# Minibinder edits against a molybdopterin synthase catalytic subunit

The target, the molybdopterin synthase catalytic subunit from Alphaproteobacteria: MGVRVQTDPFNAGAELKTFSSVQTNAGAVVTFTGIVRDLPDNPLAFMEIEHYPGMTEKALEKICDTAIERWKLADALVIHRYGKLTAGEDIMMVATASKHRKDAFEAAEFLMDYLKSRAPFWKKEHAKDGADWVAQRSEDEDALNRW

The starting 69-residue minibinder: EKIPLDIMVAFQLDDGSWDAFFRDPEYGYKVAAHIDKDGNITPIAKYDRKLKIEFEIDEDGNLILYLIQ

This is the structural model for those sequences.
Amino acid sequence: MGVRVQTDPFNAGAELKTFSSVQTNAGAVVTFTGIVRDLPDNPLAFMEIEHYPGMTEKALEKICDTAIERWKLADALVIHRYGKLTAGEDIMMVATASKHRKDAFEAAEFLMDYLKSRAPFWKKEHAKDGADWVAQRSEDEDALNRW
Amino acid sequence: EKIPLDIMVAFQLDDGSWDAFFRDPEYGYKVAAHIDKDGNITPIAKYDRKLKIEFEIDEDGNLILYLIQ
Repeated sequence: MGVRVQTDPFNAGAELKTFSSVQTNAGAVVTFTGIVRDLPDNPLAFMEIEHYPGMTEKALEKICDTAIERWKLADALVIHRYGKLTAGEDIMMVATASKHRKDAFEAAEFLMDYLKSRAPFWKKEHAKDGADWVAQRSEDEDALNRW
Repeated sequence: EKIPLDIMVAFQLDDGSWDAFFRDPEYGYKVAAHIDKDGNITPIAKYDRKLKIEFEIDEDGNLILYLIQ
């Protein structure tokens, strides 16, 4: 199980290859990568992400441990950036490994839903017409109801 | 009057202090708080709002937070 919170870019393809190559008892690997979108109607100049050092890492570790226990995963990986990001940059990735694909898919969705709702990150979007911190959306909390 | 806060994450640190993460029930924004071992609470919010917070530890050792209005 790996959790990294970092300002430096990461190579999602290389991270996935490394993650997959060390699995000895897994038949499925699922990954998701979040990317900074460029919005045509209100183009984003850049995104600024803050975290709470120590607490953010512990929260992600707890979420990963829960996914591993619940879906009996062989492994899980979460990498999340903070700092200044521009359109097209990778924000974060998750990867899950399991014997069968259903558990890997479900666990990956669980990780994304909980990370988005419960992990200590704050996002500030800097657009042409101003900048605002992103409020928590009710949709993010509602997504947790299925778990 | 005091409103119980829905704590999303809380951890007790090695020195006995706490870090907690919750949502402002009025504005919906996410807030972190540090409660030092002397009981002083420092909220960290990314919007313009003064937060008066009280805490207690229940009989099971769990952190409970209240917003004071």

The site combined helical target residues (M55, K58, A59, K62 and K116 to R118), strand residues (E50, F121, W122, W133) and loops carrying Y52, A119, P120, A135 and Q136. The binder met it mainly with its second to fifth strands. Below, residues numbered 50 or higher are the target's, and lower numbers are the binder's. All structures and binding effects here, however believable, were computed and not measured.

## K30R, V31S and K46F

On the binder's fourth strand, K30 hydrogen-bonded to the target's K116 backbone and lay against Q136, its own backbone bonding to W122, which V31 only grazed. Loop residue K46 formed a salt bridge with E50 and rested on W122 and W133.

The mutant ranked better than the start, and all three edits were kept. R30 preserved the lysine's contacts, S31 stayed peripheral and F46 found no steady partner. Nearby, A45 settled onto W122 and Y47 onto W133, which may have outweighed the lost salt bridge.

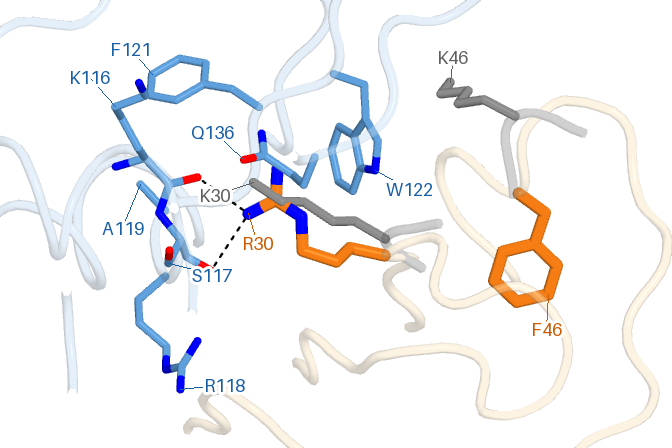
K30R and K46F near target K116, W122 and Q136, with old side chains gray, new ones orange and target residues blue. Here and below, any dashes link polar atoms that lie close in one sampled model; the discussion ignores those that don't recur across predictions.

## D19V

D19, on the third strand, hydrogen-bonded to the target's Y52 and leaned on Y52 and M55. With valine there, predicted binding was much weaker than for the best design so far, and no reliable placement emerged. Valine's side chain cannot accept a hydrogen bond, a likely cause.

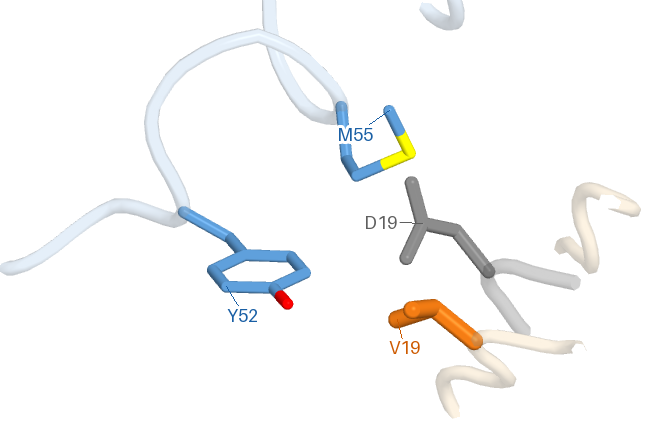
D19V beside target Y52 and M55.

## F21M, R30G and I44K

The third strand's F21 nestled among target M55, R118, A119, P120 and W122. R30 reached K116 and Q136, and the fifth strand's I44 touched Y52.

This combination ranked far worse. M21 retained only P120 and W122, G30 only the backbone bond to W122, while K44 still met Y52. Losing both a broad ring and a long polar side chain probably thinned the interface.

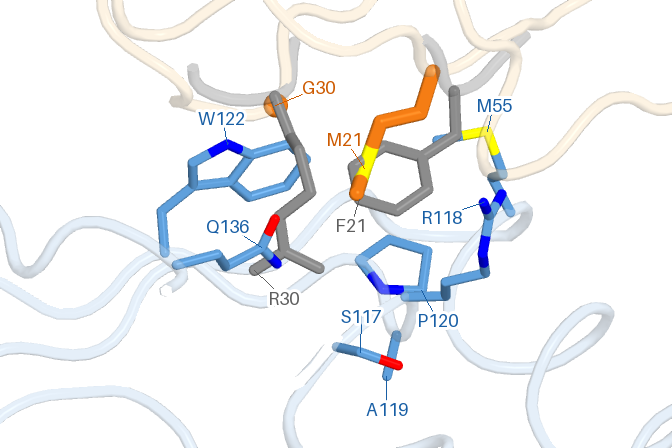
F21M and R30G with target M55, R118, P120, W122 and Q136.

## D19L, R30P and A45D

D19 had bonded to the target's Y52, R30 to the backbone at K116 and W122, and loop residue A45 had rested on W122.

Predicted binding weakened, and the binder shifted. L19 touched only M55, D45 lost W122, and P30 lay on W122 and W133 without hydrogen bonds. Proline has no backbone NH to donate, which may have contributed.

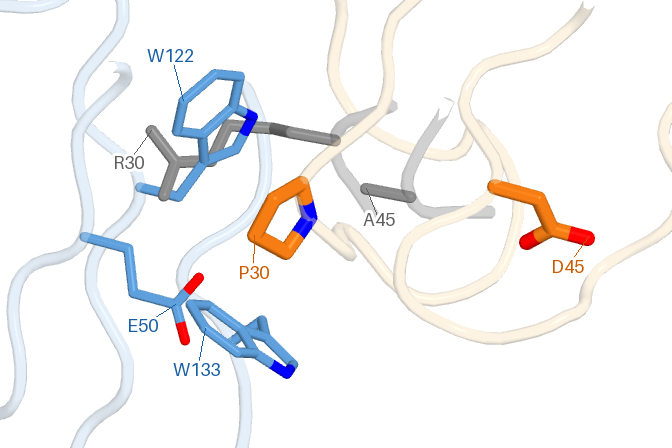
R30P and A45D near target E50, W122 and W133, with the old binder laid onto the new pose.

## M8W and D19I

M8, on the second strand, lay along the target's R118, while D19 engaged Y52 and M55. The pair ranked far worse, with no dependable docking. Isoleucine, like valine, could not bond to Y52, so tryptophan's bulk need not have been responsible.

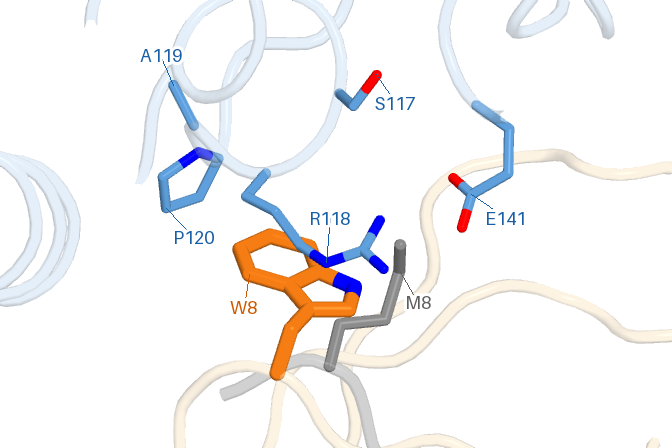
M8W near target S117, R118, P120 and E141.

## F11D and I44K

The second strand's F11 covered target M55, K58, A59 and K62, and I44 sat against Y52. Predicted binding became much weaker, and the complex could not be placed with confidence. Since K44 had reached Y52 earlier, the likelier problem was replacing a greasy ring with a short, charged group.

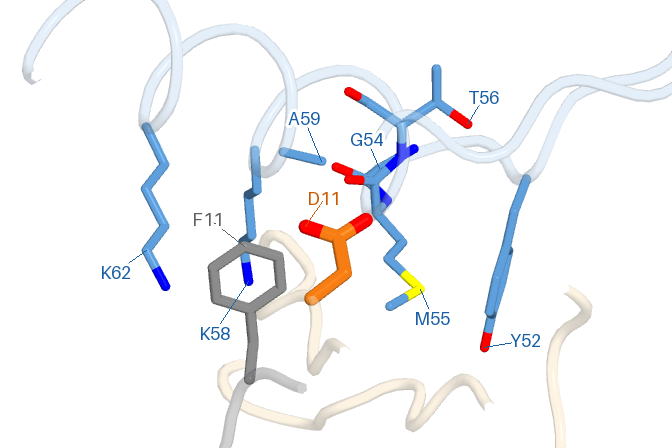
F11D near target M55, K58, A59 and K62, with the mutant laid onto the earlier design's pose.

## R30M and Y47I

R30 bonded to the target's K116 backbone, and loop residue Y47 rested on W133. The result ranked far worse and lacked a trustworthy pose. The edits removed side-chain hydrogen-bond donors and an aromatic ring, and either loss could have mattered.

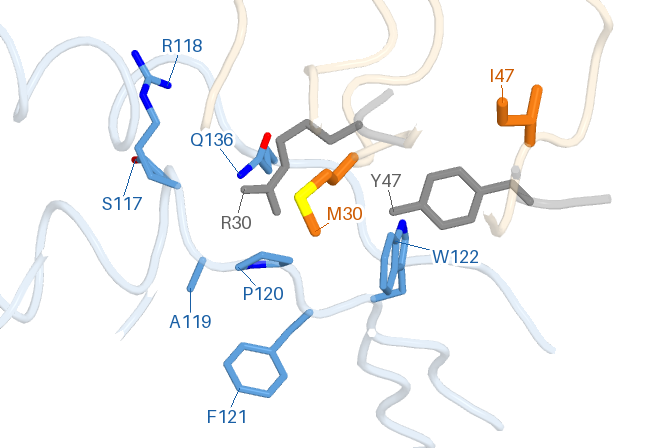
R30M and Y47I with target S117, F121, W122 and Q136.

## V9M and L13M

Both positions lay on the second strand, where V9 only brushed target M55, K62 and R118, and L13 skimmed K58.

Predicted binding grew stronger, and both edits joined the best design so far. M9 packed against M55, A59 and K62, whereas M13 remained marginal. Elsewhere, G28 bonded to the Q136 backbone and Y29 to that of W133. Methionine's longer reach at position 9 plausibly filled a gap, although it was never tested alone.

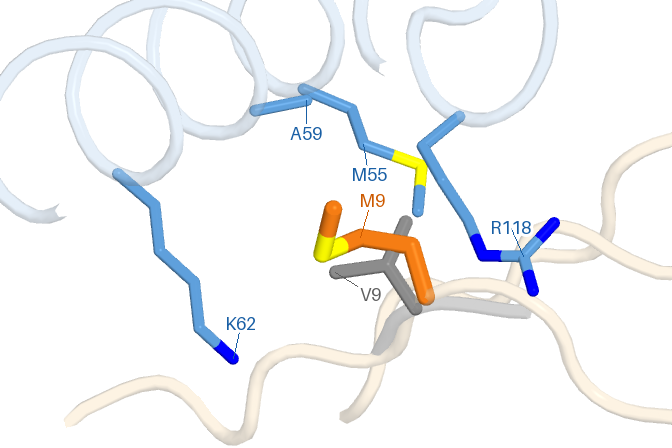
V9M with target M55, A59, K62 and R118.

## A10T, F11M and F46R

On the second strand, A10 had no steady partner and F11 spanned the target helix from M55 to K62. F46 by now touched E50, W122 and W133.

The mutant ranked far worse. T10 made no lasting contact, and R46 kept the old ones while adding a salt bridge to E50. M11 touched G54, M55 and K58 but left A59 and K62, suggesting that the new charge pair could not repay poorer helix coverage.

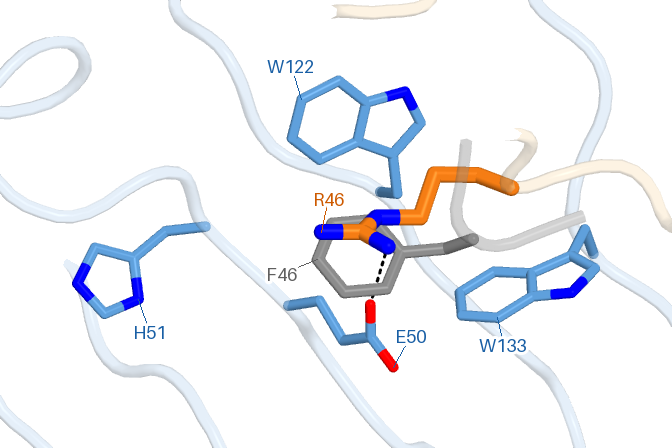
F46R with target E50, H51, W122 and W133.

## F11G, R23E and S31A

F11 lay on the target's M55 helix, the third strand's R23 paired with E141 near the like-charged R118, and S31 grazed W122.

Predicted binding was far weaker, with no credible arrangement of the complex. Glycine removed the ring altogether, and glutamate might have been repelled by E141.

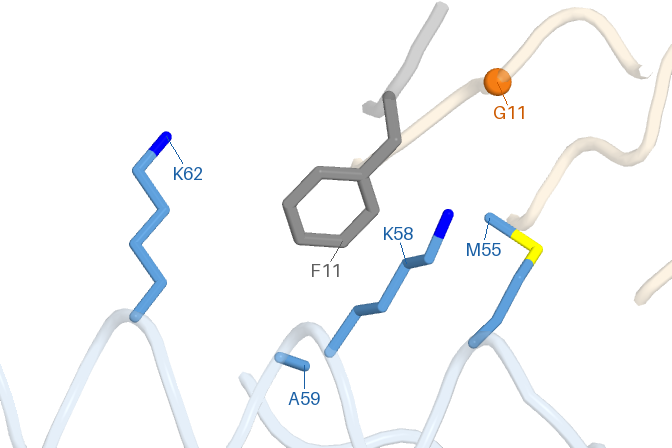
F11G with target M55, K58, A59 and K62.

## Y27T

Y27 sat in a binder loop without a steady target contact. Threonine ranked better and was carried forward.

T27 hardly reached A135, so its own contacts did not explain the gain. The effect may have been indirect: R23 traded E141 for a hydrogen bond to Q136 and left R118's positive charge, Y47 bonded to E50, and A45 returned to W122.

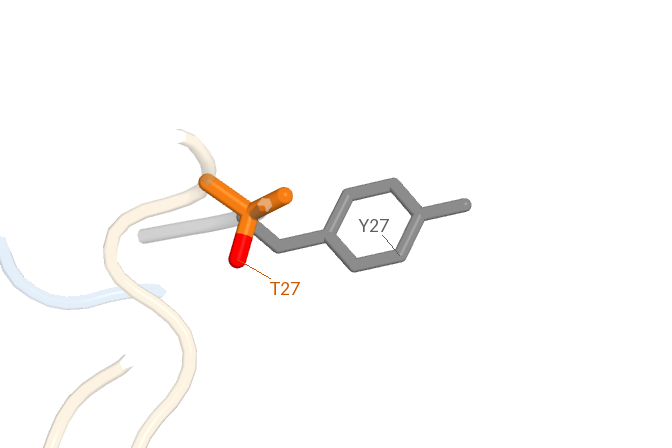
Y27T, with no target residue close enough to be drawn.

## D19L and A45S

D19 still bonded to the target's Y52, and A45 touched W122. Against the best design so far, predicted binding was much weaker.

L19 packed on Y52 and M55 without the hydrogen bond, and S45 lost W122. As with the other replacements of D19, nonpolar contact seemed a poor substitute for that bond.

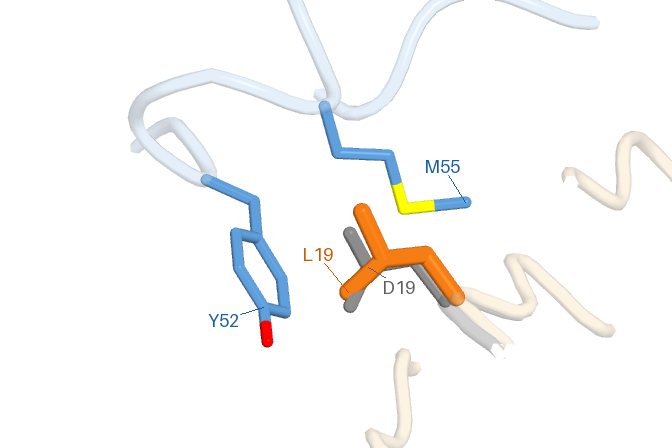
D19L beside target Y52 and M55.

## R30Y and Y47F

R30 now bonded to the target backbone at K116, S117 and F121, as well as W122. Y47 bonded to E50 and lay on W122 and W133.

These edits ranked worse. Y30 kept W122 and Q136 and gained a bond to E141, but lost the other backbone bonds. F47 had no steady contact, hinting that the tyrosine hydroxyl had held the ring in place.

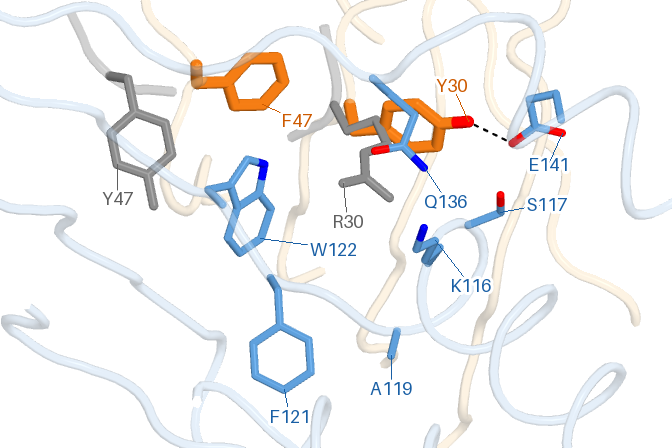
R30Y and Y47F with target K116, S117, F121, W122 and E141.

## M8I

M8 packed along the target's R118 and hydrogen-bonded to it through its own backbone. Isoleucine weakened predicted binding.

I8 kept the packing but not the bond, while M9 lost M55 and R30 lost K116. Branching close to the backbone may have nudged the strand out of position.

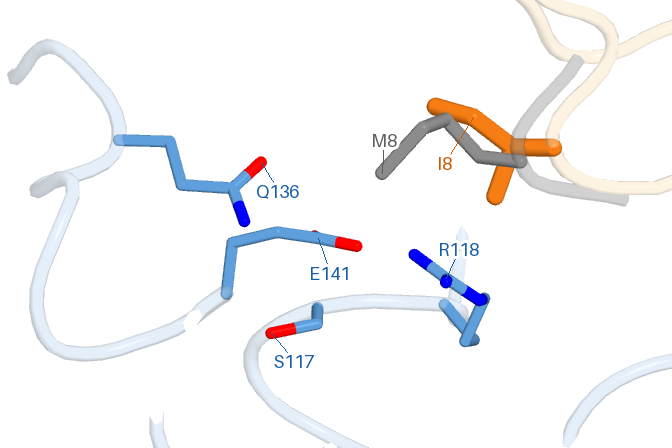
M8I with target S117, R118, Q136 and E141.

## F11Y and A20M

F11 covered target M55, K58, A59 and K62, while the third strand's A20 scarcely met M55. The mutant ranked far worse.

M20 stayed marginal. Y11 bonded to the A59 backbone but packed only on M55 and K58, and M8 lost its bond to R118. The hydroxyl may have displaced the ring, though the edits were not separated.

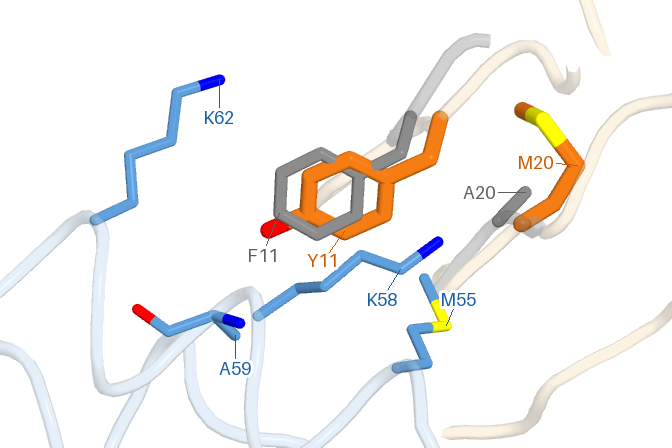
F11Y and A20M with target M55, K58, A59 and K62.

## R30I

R30's side chain bonded to the target backbone at K116, S117 and F121 and lay against Q136. This single edit left predicted binding far weaker.

I30 packed on R118 and P120 and kept the backbone bond to W122, but lost the rest. Exposed backbone carbonyls probably needed donors that isoleucine could not supply.

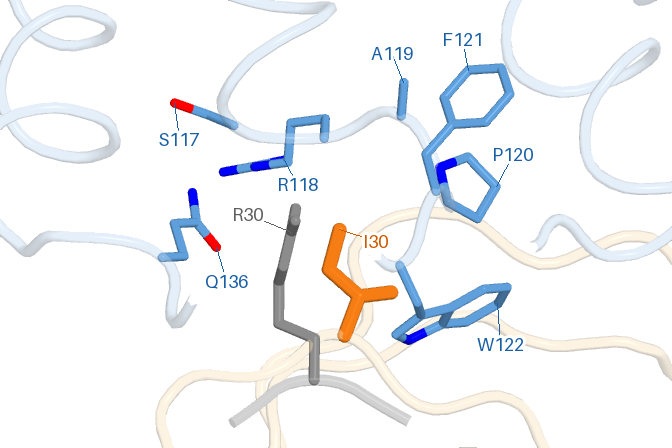
R30I with target S117, R118, P120, F121, W122 and Q136.

## R30M, S31A and A45D

R30 held the same target backbone groups, S31 brushed W122 and A45 rested on it. Together the edits ranked far worse.

M30 kept W122 and Q136 but made no side-chain hydrogen bonds, A31 stayed peripheral, and D45 lost W122. Length alone apparently could not replace arginine's polar tip, though D45 may have shared the cost.

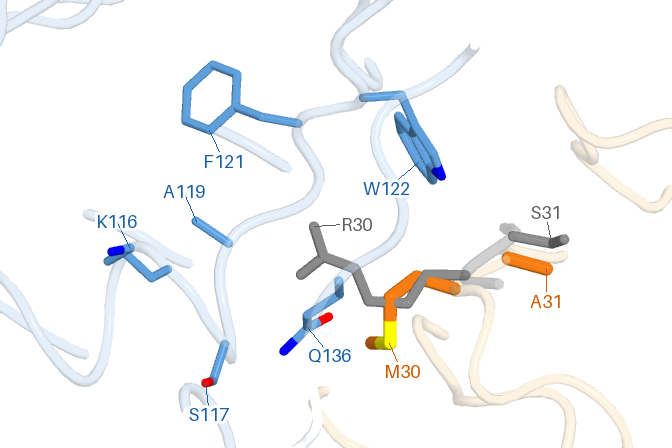
R30M and S31A with target K116, S117, F121, W122 and Q136.

## The best design

The overall best carried V9M, L13M, Y27T, K30R, V31S and K46F. It ranked far better than the start, with a confidently predicted interface.

Its sequence: EKIPLDIMMAFQMDDGSWDAFFRDPETGYRSAAHIDKDGNITPIAFYDRKLKIEFEIDEDGNLILYLIQ

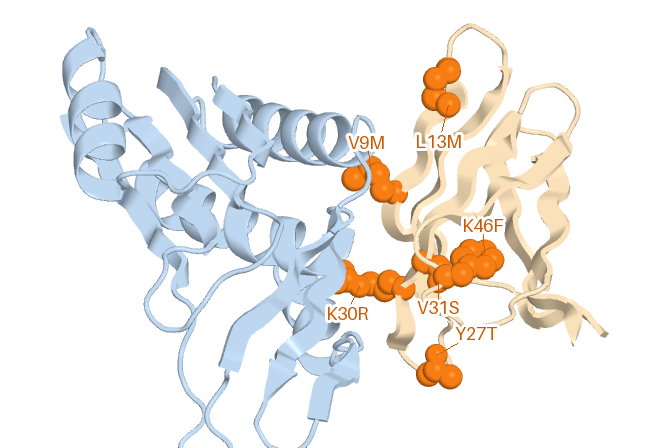
The whole final complex, target pale blue and binder pale orange, with side chains that differ from the start as orange spheres.

## What the target wants from a binder

The predictions favored nonpolar cover for the target's M55 helix, from methionine at binder position 9 and phenylalanine at 11. They also favored F21 between M55, P120 and W122, and the unbranched M8 along R118.

The preferred polar anchors were D19, bonding to Y52, and a long, positively charged donor at 30, with arginine reaching the backbone at K116, S117 and F121. A small A45 against W122 and Y47 between E50 and W133 completed the interface, and threonine was preferred to tyrosine at 27.

The changes to avoid were nonpolar residues at 19 and the loss of arginine's donors at 30, each supported by a single-edit mutant. Replacing F11, F21, A45 or Y47 was also disfavored, although those edits only appeared in combinations.